Mutating a nanobody against a halobacterial winged helix-turn-helix domain

The target is a winged helix-turn-helix DNA-binding domain from Halobacteria.

Target sequence: MRPRVEWMNQTDDRILELLAESDLILTPAVIGKNLEYTRNWVSRRIGKLEDASLVEPVDSGYYRITDRGREYLSGEIDADELE

Starting nanobody, numbered sequentially along the chain: EVQLVESGGGVVQPGGSLRLSCAASGFKLHLYSMYWYRQAAGIERELIASIHLLGGPSYVDSVKGRFTISRDNSENTMYLQMNSLRAEDTGLYYCARYLRGEVVLLLLRLPLFGYWGQGTLVTVSS

Predicted starting complex, target first:
């Protein structure tokens, strides 16, 4: 079960799920188009996810989910490791 | 570097059982969607089973109830338990880590971008 993390919201889960399911590098614009969020909102959430090492940049503007992000999705990580 | 190595293939009589292994290195196997394919001589590779990070296993109709996919996180290995084997199950069996299953189906059951093993041969003969 995924931990309850105070700073995270539904957008974060949806971004991580899209990246994990696709196993692709994606831009905030492509993520936003597919999830029906604005590019700017996705960019802000990706910044938070990157700070927590749940996603990583591949090149400028391109992101992928990390193993830590996959561990969050699978419930292998405790909430206090992310707070 | 990502590597996949299949093993456990062999010769078996109809109605027999085999357990295939897919040993992974370079990544944590259980964190990724993983797939089993088979290829009979002269035929394109066929997706037969999958296991996903965010979902349970999935099987094509021809193997449902006979094959079971599983994994062992401590061994970084995925398995395919094959029971009630039939002559039509004969072929080269591959494991794969690849992009979305929908893209694979669109490309006639071949992953567009991904990692494959070399395959392990299963022969079901009377």
């Amino acid at each position: 079960m995924r931990p309850r993390v105070e700073w995270m919201n539904q957008t974060d889960d949806r971004i991580l799920e899209l990246l994990a399911e696709s196993d692709l590098i994606l831009t905030p614009a492509v993520i936003g188009k597919n999830l029906e969020y604005t590019r700017n909102w996705v960019s802000r959430r990706i910044g938070k996810l990157e700070d927590a090492s749940l996603v990583e940049p591949v090149d400028s503007g391109y992101y992928r989910i990390t193993d830590r992000g996959r561990e969050y999705l699978s419930g292998e990580i405790d909430a206090d490791e992310l707070e | 570097e990502v590597q996949l190595v299949e093993s456990g293939g062999g010769v078996v009589q109809p109605g027999g059982s085999l357990r295939l292994s897919c040993a992974a290195s370079g990544f944590k196997l259980h964190l990724y969607s993983m797939y089993w394919y088979r290829q009979a001589a002269g035929i394109e590779r066929e997706l037969i089973a999958s296991i996903h990070l965010l979902g349970g296993p999935s099987y094509v109709d021809s193997v449902k109830g006979r094959f079971t996919i599983s994994r062992d996180n401590s061994e970084n290995t995925m398995y395919l338990q094959m029971n009630s084997l039939r002559a039509e199950d004969t072929g080269l069996y591959y494991c794969a880590r690849y992009l979305r299953g929908e893209v694979v189906l669109l490309l006639l059951r071949l992953p567009l971008f991904g990692y494959w093993g070399q395959g392990t041969l299963v022969t079901v003969s009377s």

All structures here are computed models, and all binding outcomes are predicted from them, not measured.

Problem: Does the candidate with L31F and L99Y lose or gain predicted affinity relative to its parent, the starting nanobody?

Solution: It loses a great deal. In the parent, CDR1's Leu31 rests against target Asp67, Arg70 and Glu71, while CDR3's Leu99 meets target Asp23 and Leu24. With both aromatic rings present, no reliable binding arrangement emerges. Crowding is plausible, but this pair cannot show which mutation is responsible.

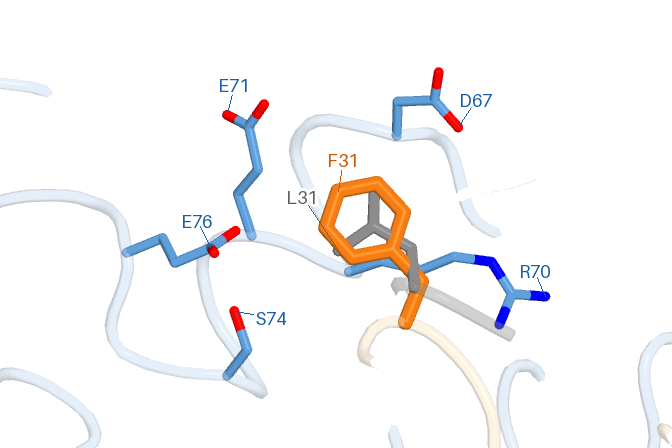
L31F is shown with target Asp67, Arg70, Glu71, Ser74 and Glu76, with the old side chain gray, the new one orange and target residues blue. The close-ups each come from a single predicted structure, whose polar contacts are dashed; the text counts only contacts that most of the models share.

Problem: By your best estimate, do Y32I and R100K together strengthen, weaken or preserve binding?

Solution: They weaken predicted binding sharply. The parent's Tyr32 hydrogen-bonds to target Asp67 and lies against Asp23 and Arg70, whereas its Arg100 only grazes target Glu21 and Ser22. The candidate cannot be placed with confidence. Losing tyrosine's ring and hydroxyl is a likely cause, though the mutations are not separated.

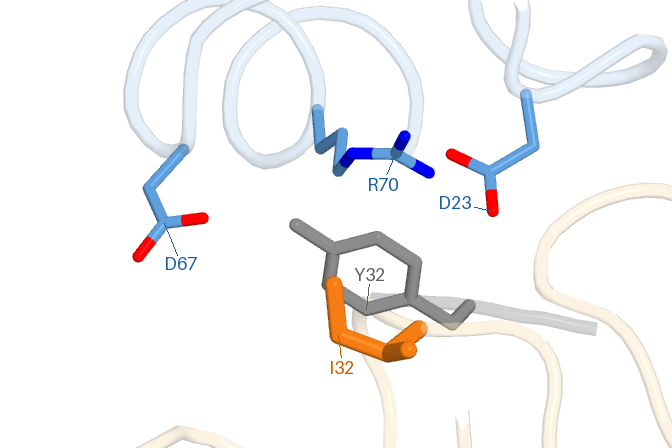
Y32I is shown with target Asp23, Asp67 and Arg70.

Problem: Describe how the L53K candidate is expected to bind compared with the parent.

Solution: It is expected to bind far more weakly. Leu53, in CDR2, leans on target Arg70, and the lysine version finds no dependable fit. A positive charge beside that arginine is probably a poor substitute for nonpolar packing.

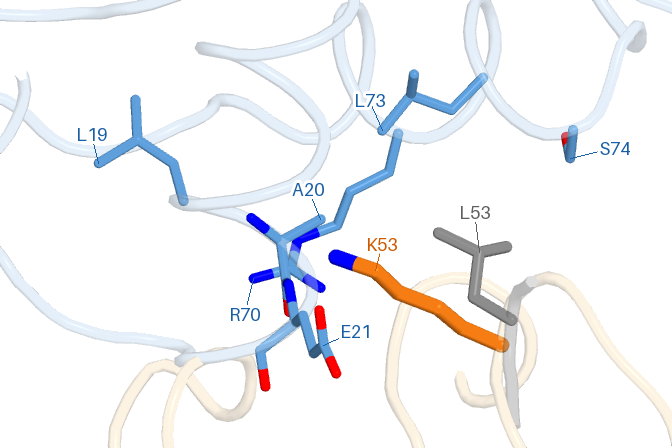
L53K is laid onto the parent's pose, with target Leu19, Ala20, Glu21, Arg70, Leu73 and Ser74.

Problem: Briefly, what do H30S and G101V do to predicted binding?

Solution: They impair it. The parent's His30 touches and hydrogen-bonds to target Glu76, while its Gly101 has no lasting contact. The candidate's placement is uncertain. Serine may be too short to reach the glutamate, but either mutation could contribute.

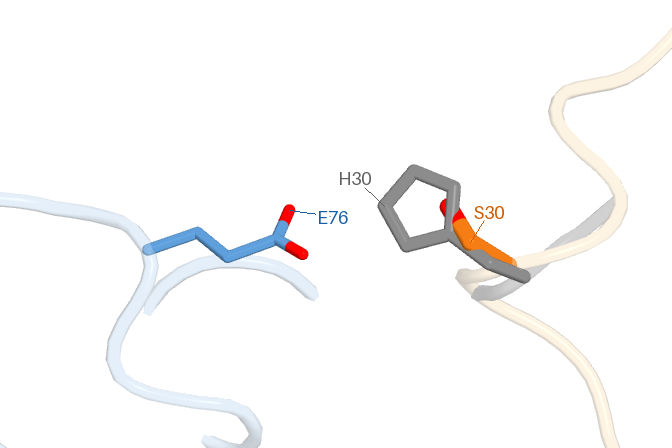
H30S is shown with target Glu76.

Problem: Does L31F alone give the target a stronger partner than the parent?

Solution: No, a much weaker one is predicted. Binder Leu31 fits against the target helix bearing Asp67, Arg70 and Glu71, and its backbone hydrogen-bonds to that arginine. Phenylalanine alone is enough to leave no convincing complex, suggesting that this spot cannot accommodate a broad, rigid ring.

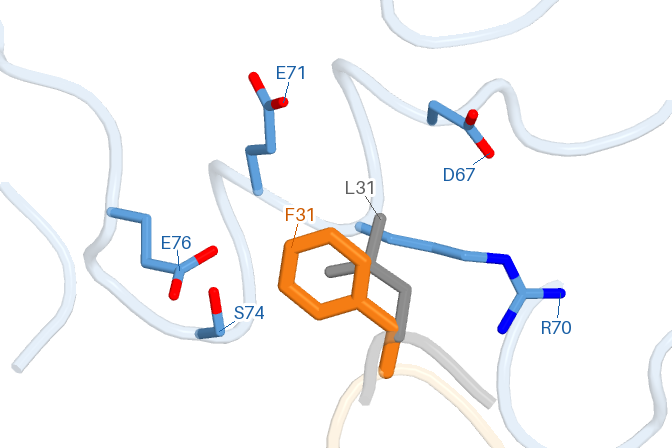
L31F is shown with target Asp67, Arg70, Glu71, Ser74 and Glu76.

Problem: Does the L53D candidate hold onto the target as well as the parent does?

Solution: No, its modelled hold is far poorer. Aspartate might seem a natural partner for target Arg70, which binder Leu53 touches, yet no trustworthy arrangement results. Since both charges fail here, the position appears to need a hydrophobic side chain.

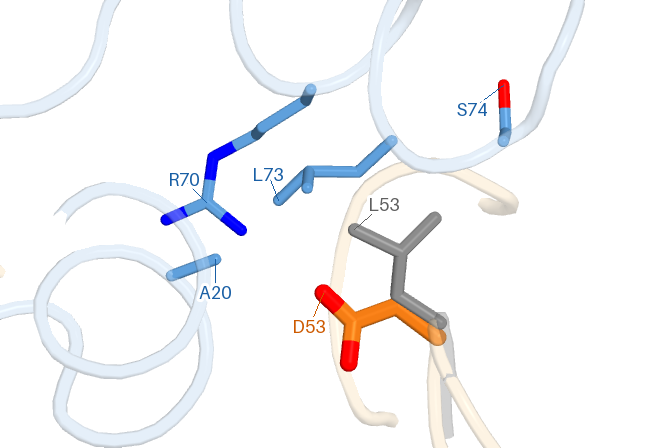
L53D is shown with target Ala20, Arg70, Leu73 and Ser74.

Problem: Does the candidate with S33N and G101V lose or gain affinity relative to the parent?

Solution: It gains predicted affinity and becomes the new parent. In CDR1, Ser33 has no stable contact, but the longer Asn33 hydrogen-bonds to target Glu21, and the binder shifts on the target. Binder Val101, like the glycine it replaces, makes no consistent contact. The new bond may explain the gain, although neither mutation is tested alone.

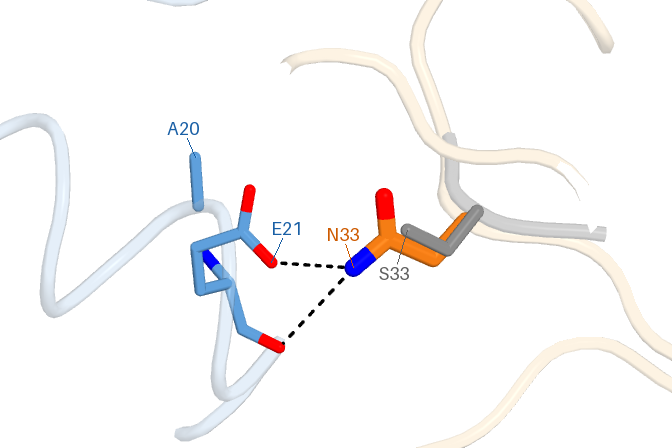
S33N is shown with target Ala20 and Glu21.

Problem: Would you estimate that L31E strengthens, weakens or preserves binding?

Solution: It greatly weakens computed binding. Leu31's packing on the target helix gives way to a complex with no well-defined orientation. Glutamate would put negative charge near target Asp67 and Glu71, which may outweigh any attraction to Arg70.

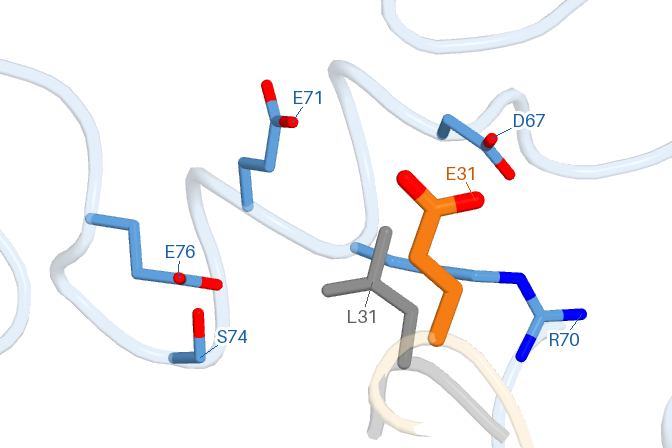
L31E is laid onto the parent's pose, with target Asp67, Arg70, Glu71, Ser74 and Glu76.

Problem: Describe how the R100Q candidate binds compared with the parent.

Solution: It is predicted to bind much more tightly, and it takes over as parent. In CDR3, Arg100 has no steady partner, whereas Gln100 nestles against target Asp23 and Arg64 and hydrogen-bonds to the backbone of Ile65. A neutral amide probably sits beside target Arg64 more easily than another positive charge. Binder Asn33 also trades its bond to target Glu21 for bonds to Asp23 and the Ala20 backbone, and packing against target Asp67 passes from binder Leu31 to Tyr32.

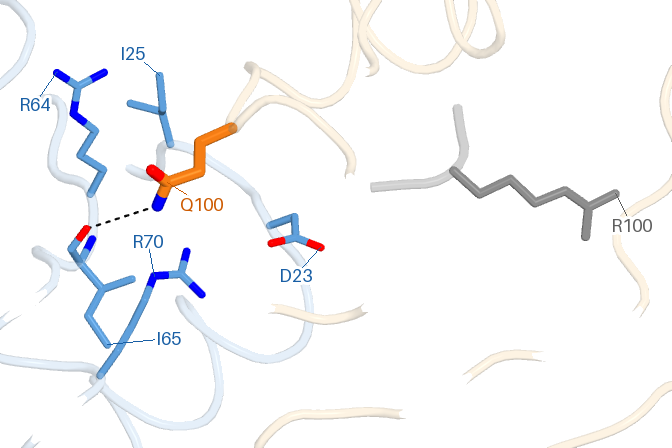
R100Q is shown with the old binder laid onto the new pose, beside target Asp23, Ile25, Arg64, Ile65 and Arg70.

Problem: In brief, how does Y32D affect predicted binding?

Solution: It impairs it severely. The parent's Tyr32 lies against target Asp67 and Arg70 and hydrogen-bonds to the former; with aspartate, the model settles on no clear fit. The mutation removes the ring and probably sets two acidic groups against each other.

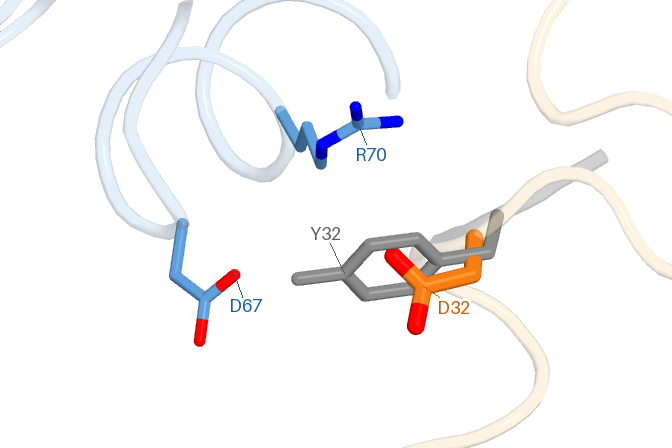
Y32D is shown with target Asp67 and Arg70.

Problem: Can you tell whether G56R gives the target a stronger partner than the parent?

Solution: It gives a far weaker one, by prediction. Gly56, in CDR2, has no regular contact, and Arg56 merely brushes target Glu21. Meanwhile binder Leu53 leaves target Arg70 and Leu73 for Ala20. The loop may need glycine's small size or flexibility to keep that leucine seated.

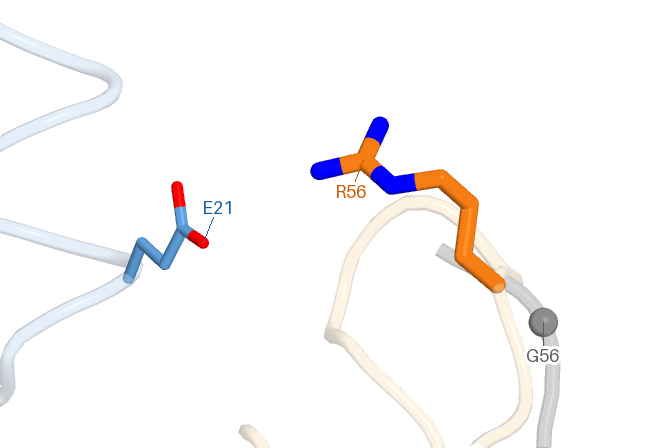
G56R is shown with target Glu21.

Problem: Does the L53I candidate hold onto the target as well as the parent?

Solution: Yes, about as well in the model, though the mutation is not kept. Binder Ile53 retains leucine's contact with target Arg70 but loses Leu73, and binder Tyr32 stops packing against target Asp67. An aliphatic side chain of equal size seems adequate.

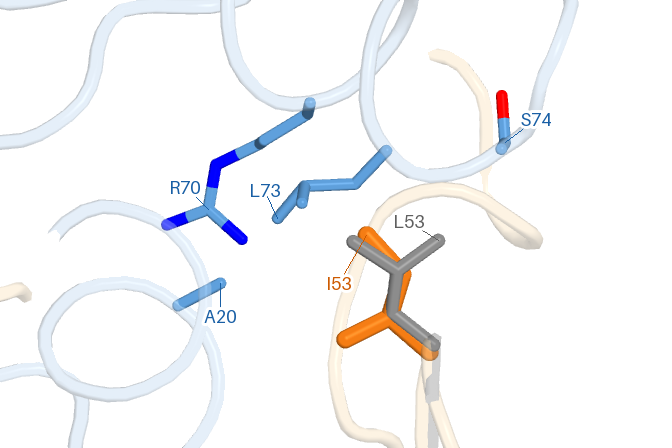
L53I is shown with target Ala20, Arg70, Leu73 and Ser74.

Problem: Does the N33R candidate lose or gain affinity relative to the parent?

Solution: It suffers a large predicted loss. Binder Asn33 hydrogen-bonds to target Asp23 and the backbone of Ala20 and Glu21, while Arg33 only skims the two acids. Binder Gln100 also loses target Arg64 and Ile65, and new contacts by binder Leu31, Leu53 and Leu54 do not compensate. A compact, well-placed amide apparently matters more here than opposite charge.

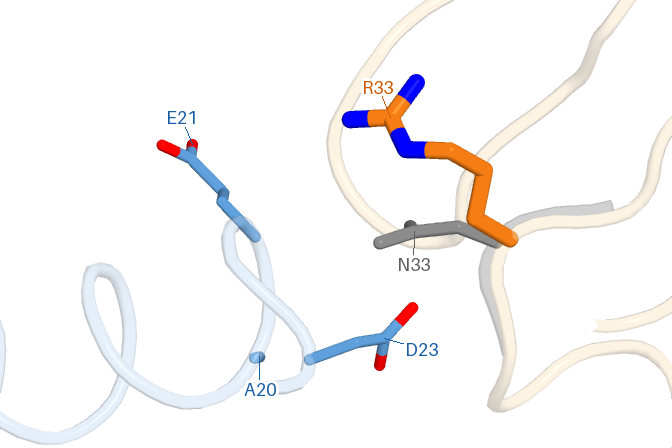
N33R is shown with target Ala20, Glu21 and Asp23.

Problem: Briefly, what does L110P do to binding?

Solution: It improves predicted binding and is carried forward. Neither leucine nor proline at this CDR3 position contacts the target steadily, so direct contacts do not explain the gain. Binder Glu102 does cease to sit close to the like-charged target Asp59. Proline may restrain the loop in a shape that eases this repulsion.

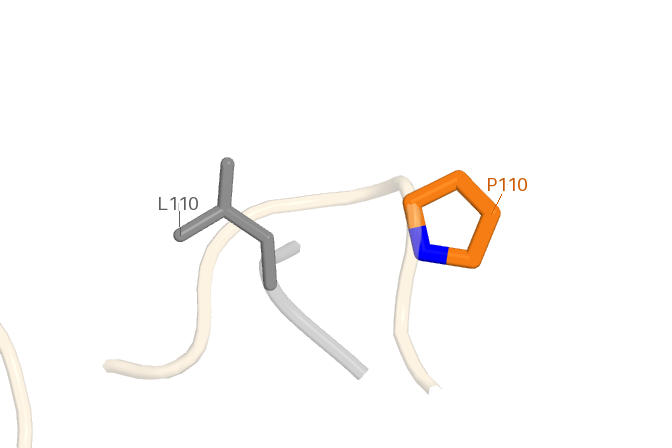
L110P is shown with the old binder laid onto the new pose and no target residue near enough to draw.

Problem: Do L53Y and L54F together give the target a stronger partner than the parent?

Solution: No, the predicted partner is much weaker. Binder Tyr53 gives up leucine's contact with target Arg70, instead touching Leu73 and Ser74 and hydrogen-bonding to their backbone. Binder Phe54 meets target Glu17 and Leu73, as the leucine does. Across the interface, binder Gln100 loses its bond to target Ile65. The added bulk may disturb the overall fit, but neither ring can be singled out.

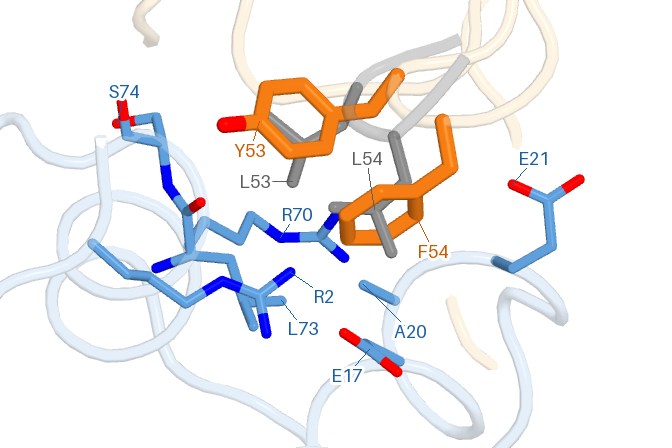
L53Y and L54F are shown with target Arg2, Glu17, Ala20, Glu21, Arg70, Leu73 and Ser74.

Problem: Does the R109L candidate hold onto the target as well as the parent?

Solution: Yes, its predicted hold is about the same, and the parent stays. Neither side chain at this CDR3 position keeps in contact with the target, which probably explains why removing the charge matters so little.

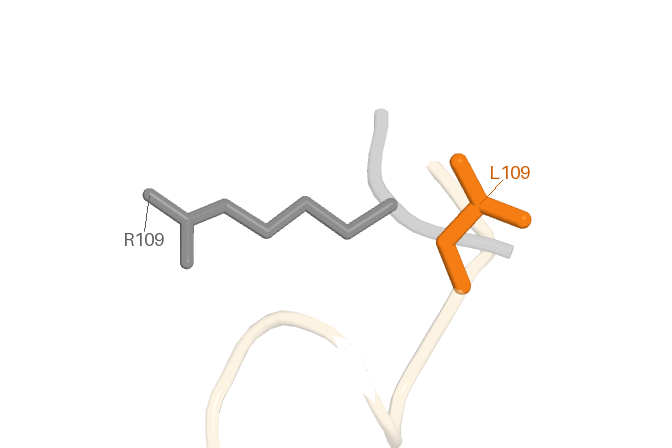
R109L is shown with no target residue near enough to draw.

Problem: With Pro110 now in the parent, would you estimate that G56R strengthens, weakens or preserves binding?

Solution: It again weakens predicted binding greatly. Binder Gly56 has no stable contact, and Arg56 scarcely reaches target Glu21. Binder His52 and Leu53 gain contact with that glutamate, but Leu53 loses target Arg70 and Leu73, and binder Leu54 loses target Glu17. The repeated disruption supports a structural role for the glycine.

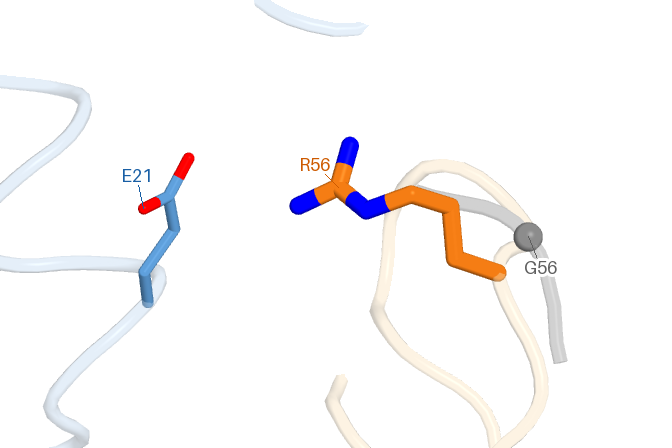
G56R is shown beside target Glu21.

Problem: Describe how the L53V candidate binds compared with the parent.

Solution: It is predicted to bind more weakly and is dropped. Binder Leu53 spans target Arg70 and Leu73, whereas Val53 maintains no contact. Binder Leu54 also loses target Leu73, although binder His52 gains packing against target Glu21. Valine is hydrophobic but, with one carbon fewer than leucine or isoleucine, seems too short.

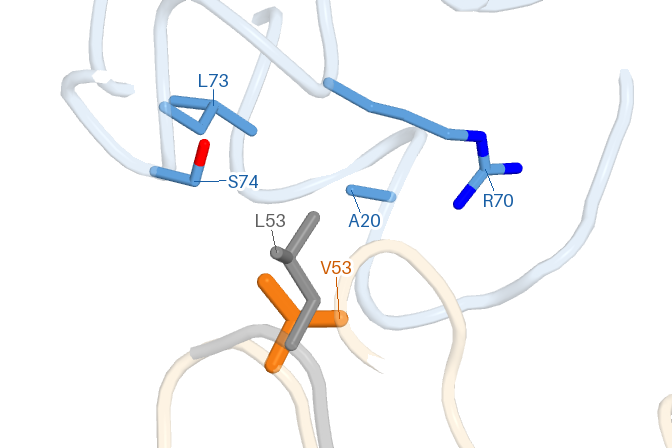
L53V is shown with target Ala20, Arg70, Leu73 and Ser74.

The best design overall carries S33N, R100Q, G101V and L110P. It is predicted to bind far better than the starting nanobody, and its interface is modelled with confidence.

Final sequence: EVQLVESGGGVVQPGGSLRLSCAASGFKLHLYNMYWYRQAAGIERELIASIHLLGGPSYVDSVKGRFTISRDNSENTMYLQMNSLRAEDTGLYYCARYLQVEVVLLLLRPPLFGYWGQGTLVTVSS

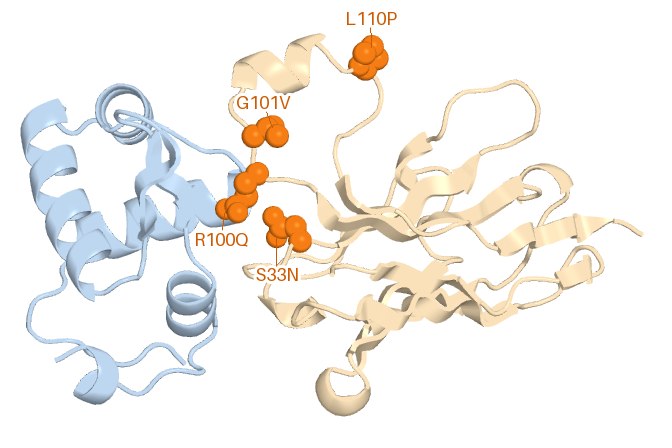
The final complex is shown with the target pale blue, the binder pale orange and side chains that differ from the start as orange spheres.

Against this target, the predictions favor aliphatic packing around the helix bearing target Arg70 and Leu73. That means leucine at binder position 31 and leucine or isoleucine at 53, with Leu54 alongside. Binder Tyr32 supplies a ring and a hydrogen bond for target Asp67, while binder Lys28 and His30 pair with target Glu71 and Glu76, respectively. Near target Asp23, they favor neutral amides, binder Asn33 and Gln100, which can hydrogen-bond to the target's backbone.

In the final model, binder Val101 also bonds backbone to backbone with target Asp23 and Ile25, and binder Val103 and Leu106 cover target Leu24, though no mutation isolates these contributions. Glycine at binder position 56 and proline at 110 are preferred, probably for loop shape. The changes to avoid in the binder are phenylalanine or glutamate at 31, aspartate at 32, a charged or shorter side chain at 53, paired aromatics at 53 and 54, and arginine at 33, 56 or 100, however inviting the target's nearby acidic residues look.